Mutational analysis of a minibinder against a Micrococcaceae myo-inositol monophosphatase

The starting design is an 88-residue minibinder that rests its first and third helices on a mostly helical surface of myo-inositol-1(or 4)-monophosphatase from Micrococcaceae. All structures and binding changes described here are computed by a model rather than measured.

Target sequence, possibly a single domain of the enzyme: MTEVTTAELLQVAKDSAAAGARVLAGRDPSKFSENMKSGDTDLVTEFDFAAESAVREAILLARPRDVITGEELAPAIPEQASGYRWSVDPLDGTMNFIRNIAYYCTSVAVAGPDGAWLAGVVTAPALNRSYFASLGAGAWVEEVSPDGTLATKELKGPKQQRTGKLLSTSLTYVPEMQARLIGELEARMTGFGDFRRLGSAALELCAIADGGLDAYLEYGLNEHDFAAGALIAEEAGAWVRRPELSSALNGLPPREESLAAWTAASIPELAGTFSPETFSPEG

Starting binder sequence: NSIDDLWEEYEDRMIAVAKELGVKDEEKAREKLKKLKEKYEEQMREIEESGDDDDDDDDEDGLSKEQRKKALQLFYKIFQEMMRELRQ

Co-folded model of the target and the binder:
Amino acid sequence: MTEVTTAELLQVAKDSAAAGARVLAGRDPSKFSENMKSGDTDLVTEFDFAAESAVREAILLARPRDVITGEELAPAIPEQASGYRWSVDPLDGTMNFIRNIAYYCTSVAVAGPDGAWLAGVVTAPALNRSYFASLGAGAWVEEVSPDGTLATKELKGPKQQRTGKLLSTSLTYVPEMQARLIGELEARMTGFGDFRRLGSAALELCAIADGGLDAYLEYGLNEHDFAAGALIAEEAGAWVRRPELSSALNGLPPREESLAAWTAASIPELAGTFSPETFSPEG
Amino acid sequence: NSIDDLWEEYEDRMIAVAKELGVKDEEKAREKLKKLKEKYEEQMREIEESGDDDDDDDDEDGLSKEQRKKALQLFYKIFQEMMRELRQ
């Protein structure tokens, strides 16, 4: 069993997320516009396949003995597994991608043999940004400036003193659940100046790390939706709550139907204050 | 032949991914991909034959959701093998 550094794992995460993001960057809006007349989800499936294939192959070239779990393909499980496991979401923000709203990403995270998250990368090709963190090393963003210069900046997390705090959350497509979630949002707004629903869990978690959002709450996320973003937010100093999920993910309830499987991040002073278990809107 | 139609849709995607991962000789990659497809023709036939003839959920290519999932997993296996051979 060969020891690998967290810095080496972070580099593999960066390279693989970049490979997936470059596939997404090959999106041709004219082809999506034509296919949307037919209601064609098959084109997004092709991008999901291609992006996940690119991410997986980039990981395996550097780490041939690592386990890989993802959204579209069966787990990659080598015969002599190293104990390291990657969680991959090739395209987070699927509806934004379909609709050409520039808020989607490739998300890659790696856990060590003891299950600790060691490194995570969220790469948003339409924003020219890549967010990353490794355990104990803080959180960072790389941006490409208008002049083509790559700049790297440490993320300081949510501001503690801010007028008009922003809450980010989502609604489900299930009508019964949606009404409940709207009621929860109404009750919670007494503590916030406004809300957002931006359409990418990974990028919303990065916005917590970046200090653009003050709180985030979402139900029904799978591991690959939050693994990288949660590490990035946590390394930036945010309070983070991860649901307890099996990494195998079989038998998890659908994301839109599970109120018990919730993910949150916030400024530390808000830790635990919007837990669904402690929430009690008037009766 | 429904799985061959699906393969034609995905072949260019696999080549595009190979190019993103540093493969420079596209023609060589396509030749290897063609040979690997032939190597796995029996598995592709098994997927095609596993379908329910009365399945109304078939897409334009005539494959059920289950058949499509199995096909994509096989396509990834083929892609993976191509990448290994191109490294040699």
């Amino acid at each position: 069993m060969t020891e690998v550094t967290t810095a080496e794992l972070l580099q593999v995460a960066k390279d693989s997320a970049a490979a997936g993001a470059r596939v997404l960057a090959g999106r041709d809006p004219s082809k999506f516009s034509e296919n949307m007349k037919s209601g064609d989800t098959d084109l997004v499936t092709e991008f999901d396949f291609a992006a996940e294939s690119a991410v997986r192959e980039a990981i395996l070239l550097a780490r041939p003995r690592d386990v890989i779990t993802g959204e579209e393909l069966a787990p990659a499980i080598p015969e002599q597994a190293s104990g390291y496991r990657w969680s991959v979401d090739p395209l987070d923000g699927t509806m934004n991608f379909i609709r050409n709203i520039a808020y989607y990403c490739t998300s890659v995270a790696v856990a060590g043999p003891d299950g600790a998250w060691l490194a995570g990368v969220v790469t948003a090709p339409a924003l020219n940004r890549s967010y990353f963190a490794s355990l104990g090393a803080g959180a960072w963003v790389e941006e490409v400036s208008p002049d083509g210069t790559l700049a790297t900046k440490e993320l300081k997390g949510p501001k503690q003193q801010r007028t008009g705090k922003l809450l980010s959350t989502s609604l489900t497509y299930v009508p019964e659940m949606q009404a409940r979630l709207i009621g929860e949002l109404e009750a919670r707004m007494t503590g916030f100046g406004d809300f957002r629903r931006l359409g990418s869990a990974a990028l919303e978690l990065c916005a917590i790390a970046d200090g653009g959002l003050d709180a985030y709450l979402e139900y029904g996320l799978n591991e690959h939706d939050f693994a990288a973003g949660a590490l990035i937010a946590e390394e930036a100093g945010a309070w983070v709550r991860r649901p307890e999920l099996s990494s195998a993910l079989n038998g998890l309830p659908p994301r839109e139907e599970s109120l018990a499987a919730w993910t949150a991040a916030s400024i530390p002073e808000l830790a635990g204050t919007f837990s669904p278990e402690t929430f009690s809107p008037e009766g | 032949n429904s799985i061959d139609d699906l393969w034609e849709e995905y072949e260019d995607r696999m080549i595009a991914v190979a190019k993103e991962l540093g493969v420079k000789d596209e023609e060589k990659a396509r030749e290897k991909l063609k040979k690997l497809k032939e190597k796995y023709e029996e598995q592709m036939r098994e997927i095609e034959e596993s379908g329910d003839d009365d399945d109304d959920d078939d897409d334009e290519d005539g494959l059920s959701k289950e058949q499509r999932k199995k096909a994509l997993q096989l396509f990834y296996k083929i892609f993976q093998e191509m990448m290994r051979e191109l490294r040699q």

On binder helix 1, Glu9 and Arg13 lie near target Glu46, Tyr10 and Met14 meet target Phe49, Val17 covers target Ala50 and Ala54, and Glu20 and Leu21 reach target Arg22 and Glu57, respectively. On helix 3, Leu72, Phe75 and Tyr76 gather around target Phe49, while Phe79 lies over target Ser53 and Glu57. At the edges, binder Arg68 pairs with target Asp42 and binder Arg87 touches target Leu61. Each variant is built from and compared with the parent sequence, meaning the best design at that point.

The V17A mutation shortens binder Val17, which contacts target Ala50 and Ala54. The variant underperforms badly in silico, and the model cannot place it reliably on the target. The interface may depend on those valine contacts in this particular background, although there is no dependable structure to confirm it.

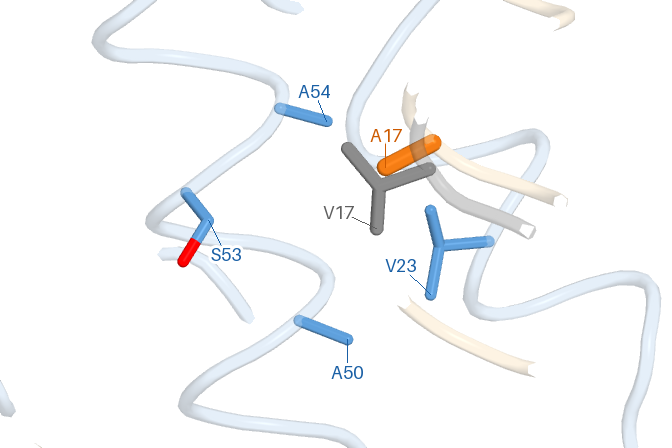
Binder mutation V17A, with the old side chain in gray, the new one in orange, and target Val23, Ala50, Ser53 and Ala54 in blue. Each close-up shows one of several predicted models, with close polar atoms joined by dashes; a bond that most other predictions lack is treated as absent in the text.

Y76I replaces a helix 3 tyrosine that touches target Phe49, Ser53, Arg56 and Leu73. The predicted effect is strongly negative. No credible binding mode emerges, perhaps because a short, branched isoleucine cannot span the surface that the ring covers.

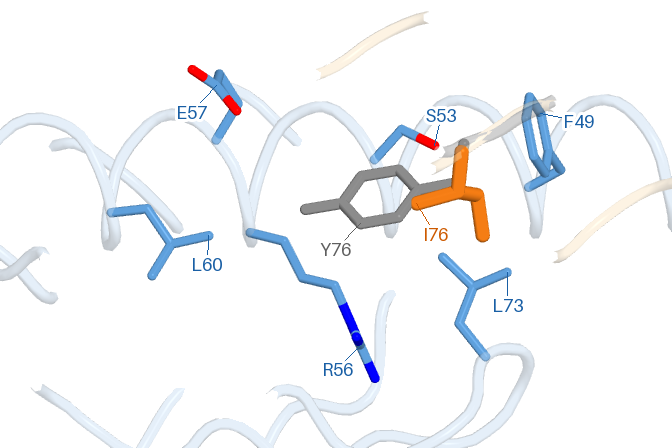
Y76I overlaid on the parent pose, with target Phe49, Ser53, Arg56 and Leu73.

In R13F, phenylalanine replaces the helix 1 arginine that forms a salt bridge with target Glu46 and leans on target Phe47. The modelled interaction gets stronger, and R13F enters the parent sequence. The new ring lies against target Glu46, Phe47 and Ala50, suggesting that nonpolar coverage of this patch is worth more than the charge pair.

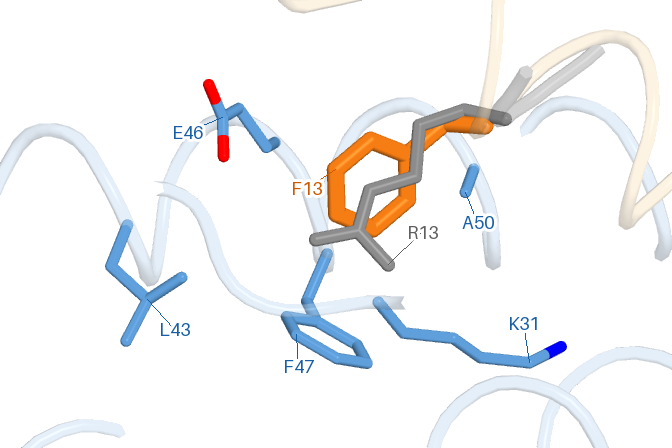
R13F beside target Leu43, Glu46, Phe47 and Ala50.

The next variant combines Y10F and D58G. Binder Tyr10 contacts target Glu46 and Phe49 and hydrogen-bonds to the Glu46 backbone, whereas binder Asp58 sits in a loop with no persistent target contact. This variant is less likely to bind, by the model. Phe10 keeps the ring contacts without the hydrogen bond; elsewhere, binder Gln73 leaves target Leu73 and binder Arg87 gains a salt bridge to target Glu57. The missing hydroxyl may contribute, but its effect cannot be separated from that of a more flexible loop.

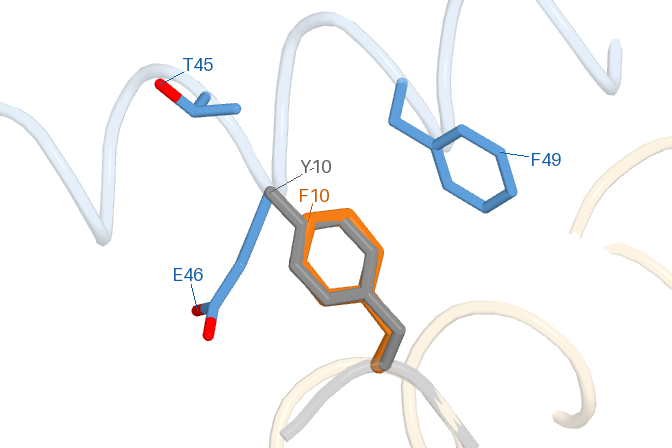
Y10F beside target Thr45, Glu46 and Phe49.

Y10H changes the same tyrosine and comes with F79L, at the helix 3 phenylalanine lying over target Ser53 and Glu57. The modelled interaction gets much weaker, leaving the binder's position uncertain. Both mutations reduce hydrophobic bulk at the interface, and either could be responsible.

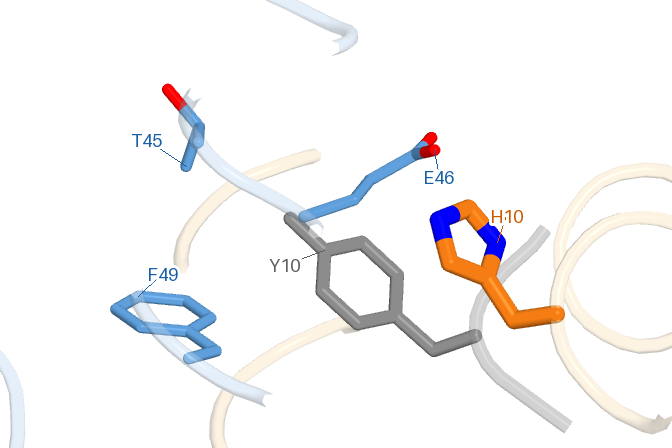
Y10H with target Thr45, Glu46 and Phe49.

F13H and V17I alter neighbouring turns of binder helix 1, where Phe13 contacts target Glu46, Phe47 and Ala50, and Val17 contacts target Ala50 and Ala54. Together they have a large negative predicted effect and yield no reliable complex. Histidine may be too polar for its patch, or isoleucine may crowd the closely facing target helix.

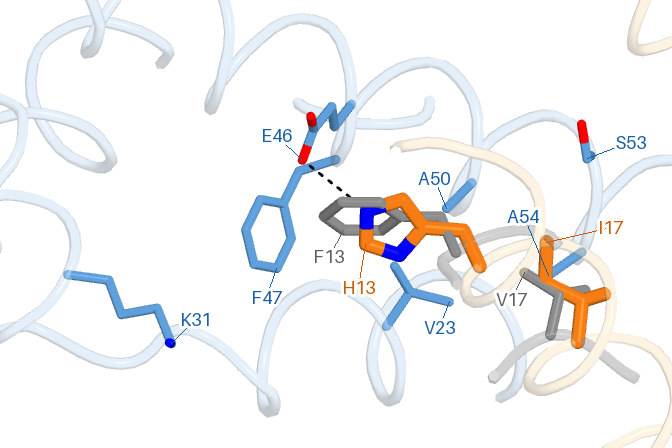
F13H and V17I facing target Glu46, Phe47, Ala50 and Ala54.

L21N replaces the helix 1 leucine resting on target Glu57, and the accompanying D58V changes the loop aspartate that has no lasting target partner. In silico, the pair underperforms by a wide margin. Binder Asn21 still touches target Glu57, but binder Phe79 loses target Ser53, binder Gln80 loses a hydrogen bond to target Glu57, and binder Glu60 approaches the like-charged target Asp42. New contacts from binder Val17 to target Ser53 and from binder Arg87 to target Glu57 apparently do not compensate. Neither mutation is tested alone.

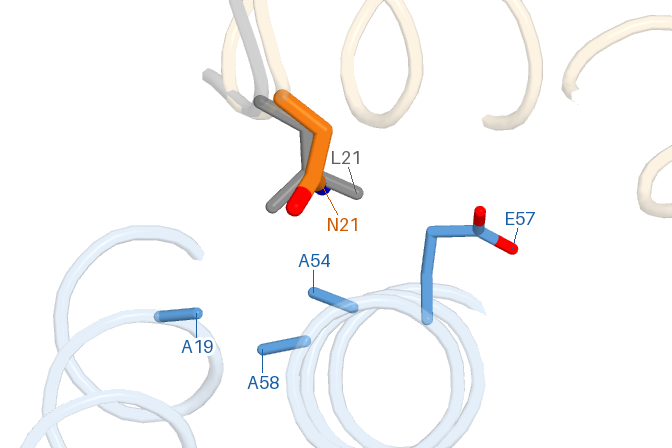
L21N among target Ala19, Ala54, Glu57 and Ala58.

E20D and L21T shorten both the binder glutamate paired with target Arg22 and the adjacent leucine on target Glu57. By the model, this variant is far less likely to bind. Asp20 keeps the salt bridge, and Thr21 touches target Glu57 and Ala58. Binder Arg68 gains target Glu46 and binder Met83 and Arg87 gain target Glu57, while binder Val17 loses target Ala50 and binder Gln73 loses target Leu73 and Ala74. The shorter side chains may shift the binder into a poorer overall fit.

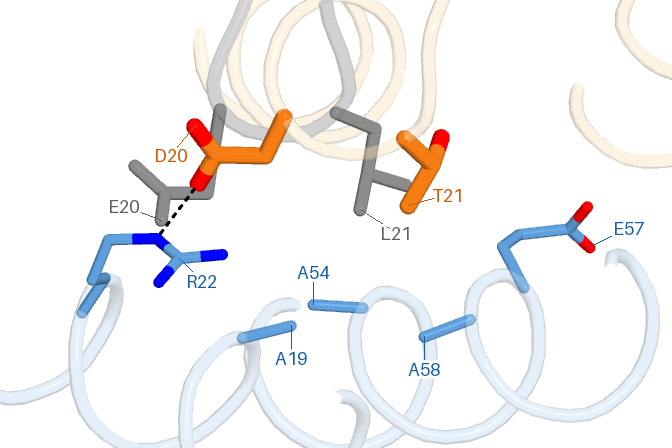
E20D and L21T with target Ala19, Arg22, Ala54, Glu57 and Ala58.

Y10K puts lysine in place of the tyrosine on target Glu46 and Phe49, while M83Q changes a helix 3 methionine that only grazes target Glu57. The predicted effect is sharply negative, and the model finds no convincing placement. Losing a largely nonpolar neighbour of target Phe49 is a plausible cause, though M83Q may also contribute.

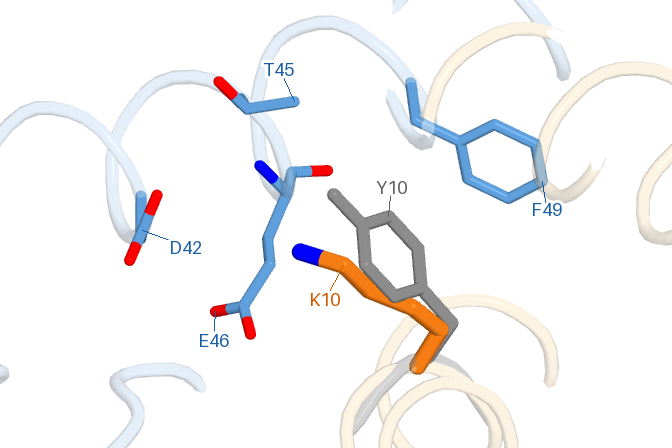
Y10K overlaid on the parent pose, with target Asp42, Thr45, Glu46 and Phe49.

E9K reverses the charge of a helix 1 glutamate that sits close to target Glu46. The variant outperforms the parent sequence in silico, so E9K is carried forward with R13F. Binder Lys9 makes only glancing contact with target Asp42 and Glu46, which suggests that the gain comes from relieving repulsion at this acidic patch more than from a fixed salt bridge.

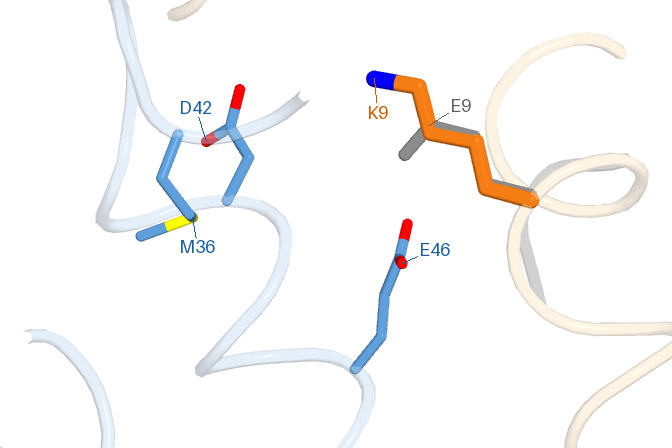
E9K near target Met36, Asp42 and Glu46.

Y76N replaces the binder tyrosine that now contacts target Phe49, Ser53, Arg56, Glu57 and Leu73 and hydrogen-bonds to Glu57. The modelled interaction becomes far weaker, with no trustworthy bound structure. Asparagine, like isoleucine, probably lacks the reach and flat surface that this site takes.

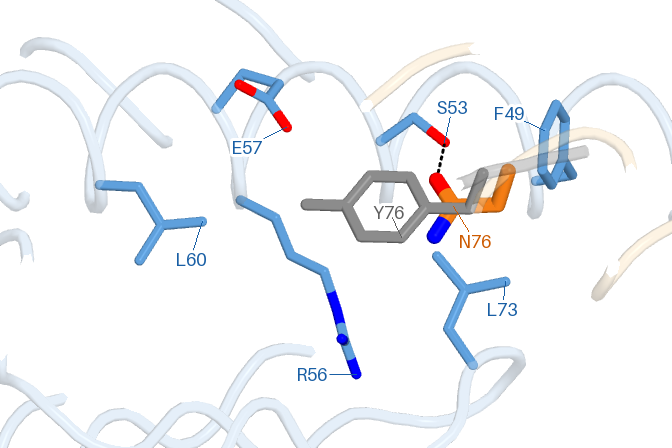
Y76N among target Phe49, Ser53, Arg56, Glu57 and Leu73.

Another variant pairs Y76N with L72Y, placing a tyrosine one turn earlier on helix 3, where binder Leu72 touches target Phe49. It is much less likely to bind, by the model, and its orientation is unresolved. A ring at position 72 appears unable to stand in for the one removed from position 76.

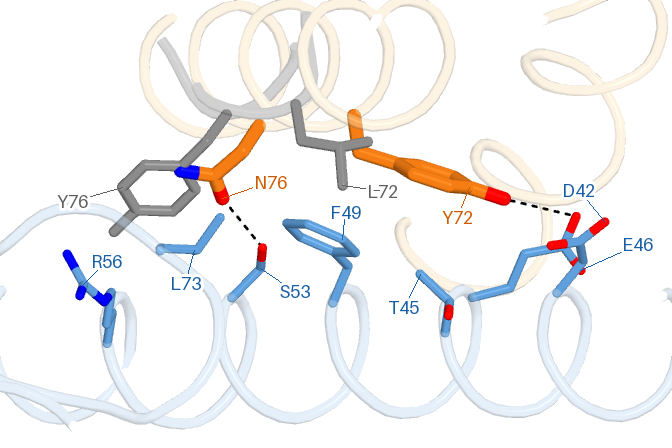
L72Y and Y76N with target Thr45, Glu46, Phe49, Ser53, Arg56 and Leu73.

Y10M substitutes methionine for binder Tyr10, which in the current parent sequence contacts target Glu46 and Phe49 without the earlier hydrogen bond. The predicted effect is roughly neutral, and the tyrosine is retained. Met10 touches the same residues, and binder Glu20 picks up target Ala19. In this background, a sizeable nonpolar side chain seems sufficient at position 10.

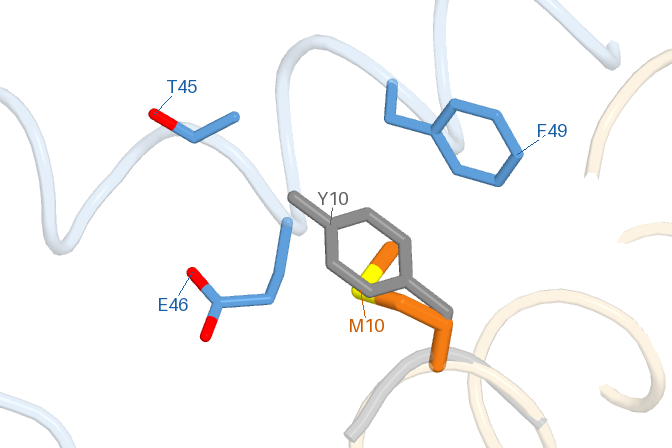
Y10M next to target Thr45, Glu46 and Phe49.

L6Y and V17A both fall on binder helix 1, where Leu6 has no consistent target contact and Val17 rests on target Ala50 and Ala54. The predicted effect is positive, and both mutations join the parent sequence. Tyr6 also lacks a consistent contact, while Ala17 still meets both target alanines. Binder Tyr10 gains target Thr45, binder Met14 gains target Phe49, and binder Glu20 adds a backbone hydrogen bond with target Arg22, although binder Tyr76 and Gln80 lose their hydrogen bonds to target Glu57. Because V17A alone greatly underperforms in the starting design, its effect appears to depend on context. Tyr6, Lys9 or Phe13 may let the helix settle around the smaller residue, but the contacts do not show which.

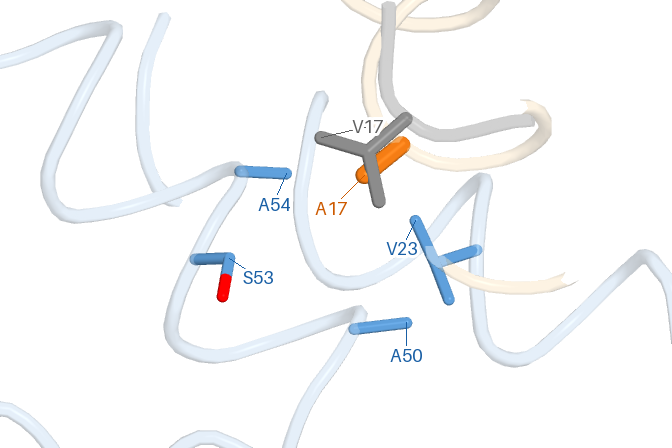
V17A facing target Val23, Ala50, Ser53 and Ala54.

A17H introduces histidine where binder Ala17 meets target Ala50 and Ala54. The variant underperforms severely in silico and has no well-defined placement. A bulky, polar ring probably cannot fit where the two helices approach so closely.

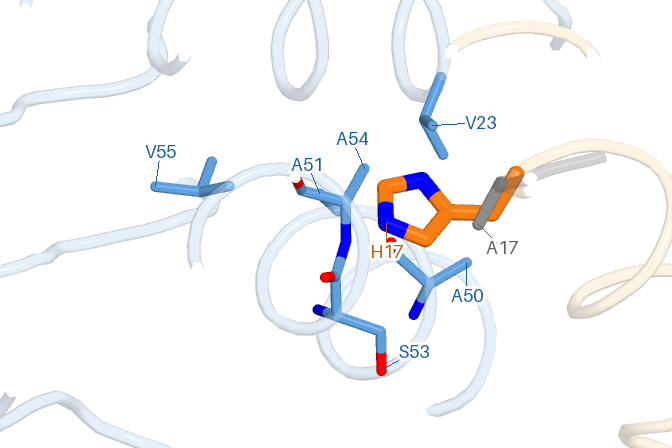
A17H overlaid on the parent pose, with target Val23, Ala50, Ser53 and Ala54.

The best design overall carries L6Y, E9K, R13F and V17A. Its interface is predicted with confidence, and its modelled interaction is far stronger than that of the starting design.

Final binder sequence: NSIDDYWEKYEDFMIAAAKELGVKDEEKAREKLKKLKEKYEEQMREIEESGDDDDDDDDEDGLSKEQRKKALQLFYKIFQEMMRELRQ

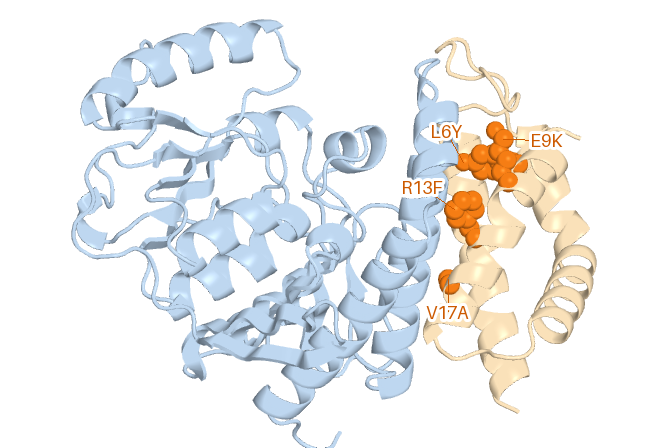
The whole final complex, with the target in pale blue, the binder in pale orange, and side chains that differ from the start as orange spheres.

For this target, the predictions favor broad nonpolar coverage of the helix bearing Phe47, Phe49, Ala50 and Ala54. On the binder, that means phenylalanine at position 13, tyrosine at 76, and tyrosine or methionine at 10, with Met14, Leu72 and Phe75 completing the cluster around target Phe49. Position 17 suits a small nonpolar residue, alanine or valine depending on the surrounding sequence. Binder Glu20, Leu21, Phe79 and Met83 appear worth keeping, although each is changed only alongside another mutation.

Around this core, the predictions favor complementary charges: binder Lys9 pairs with target Asp42 in the final model, binder Glu20 with target Arg22, and binder Arg87 with target Glu57. They disfavor an acidic residue at binder position 9, a bulky one at 17, and a smaller, nonaromatic one at 76. On the less direct evidence of paired mutations, polar replacements at positions 10, 13 and 21 are also best avoided.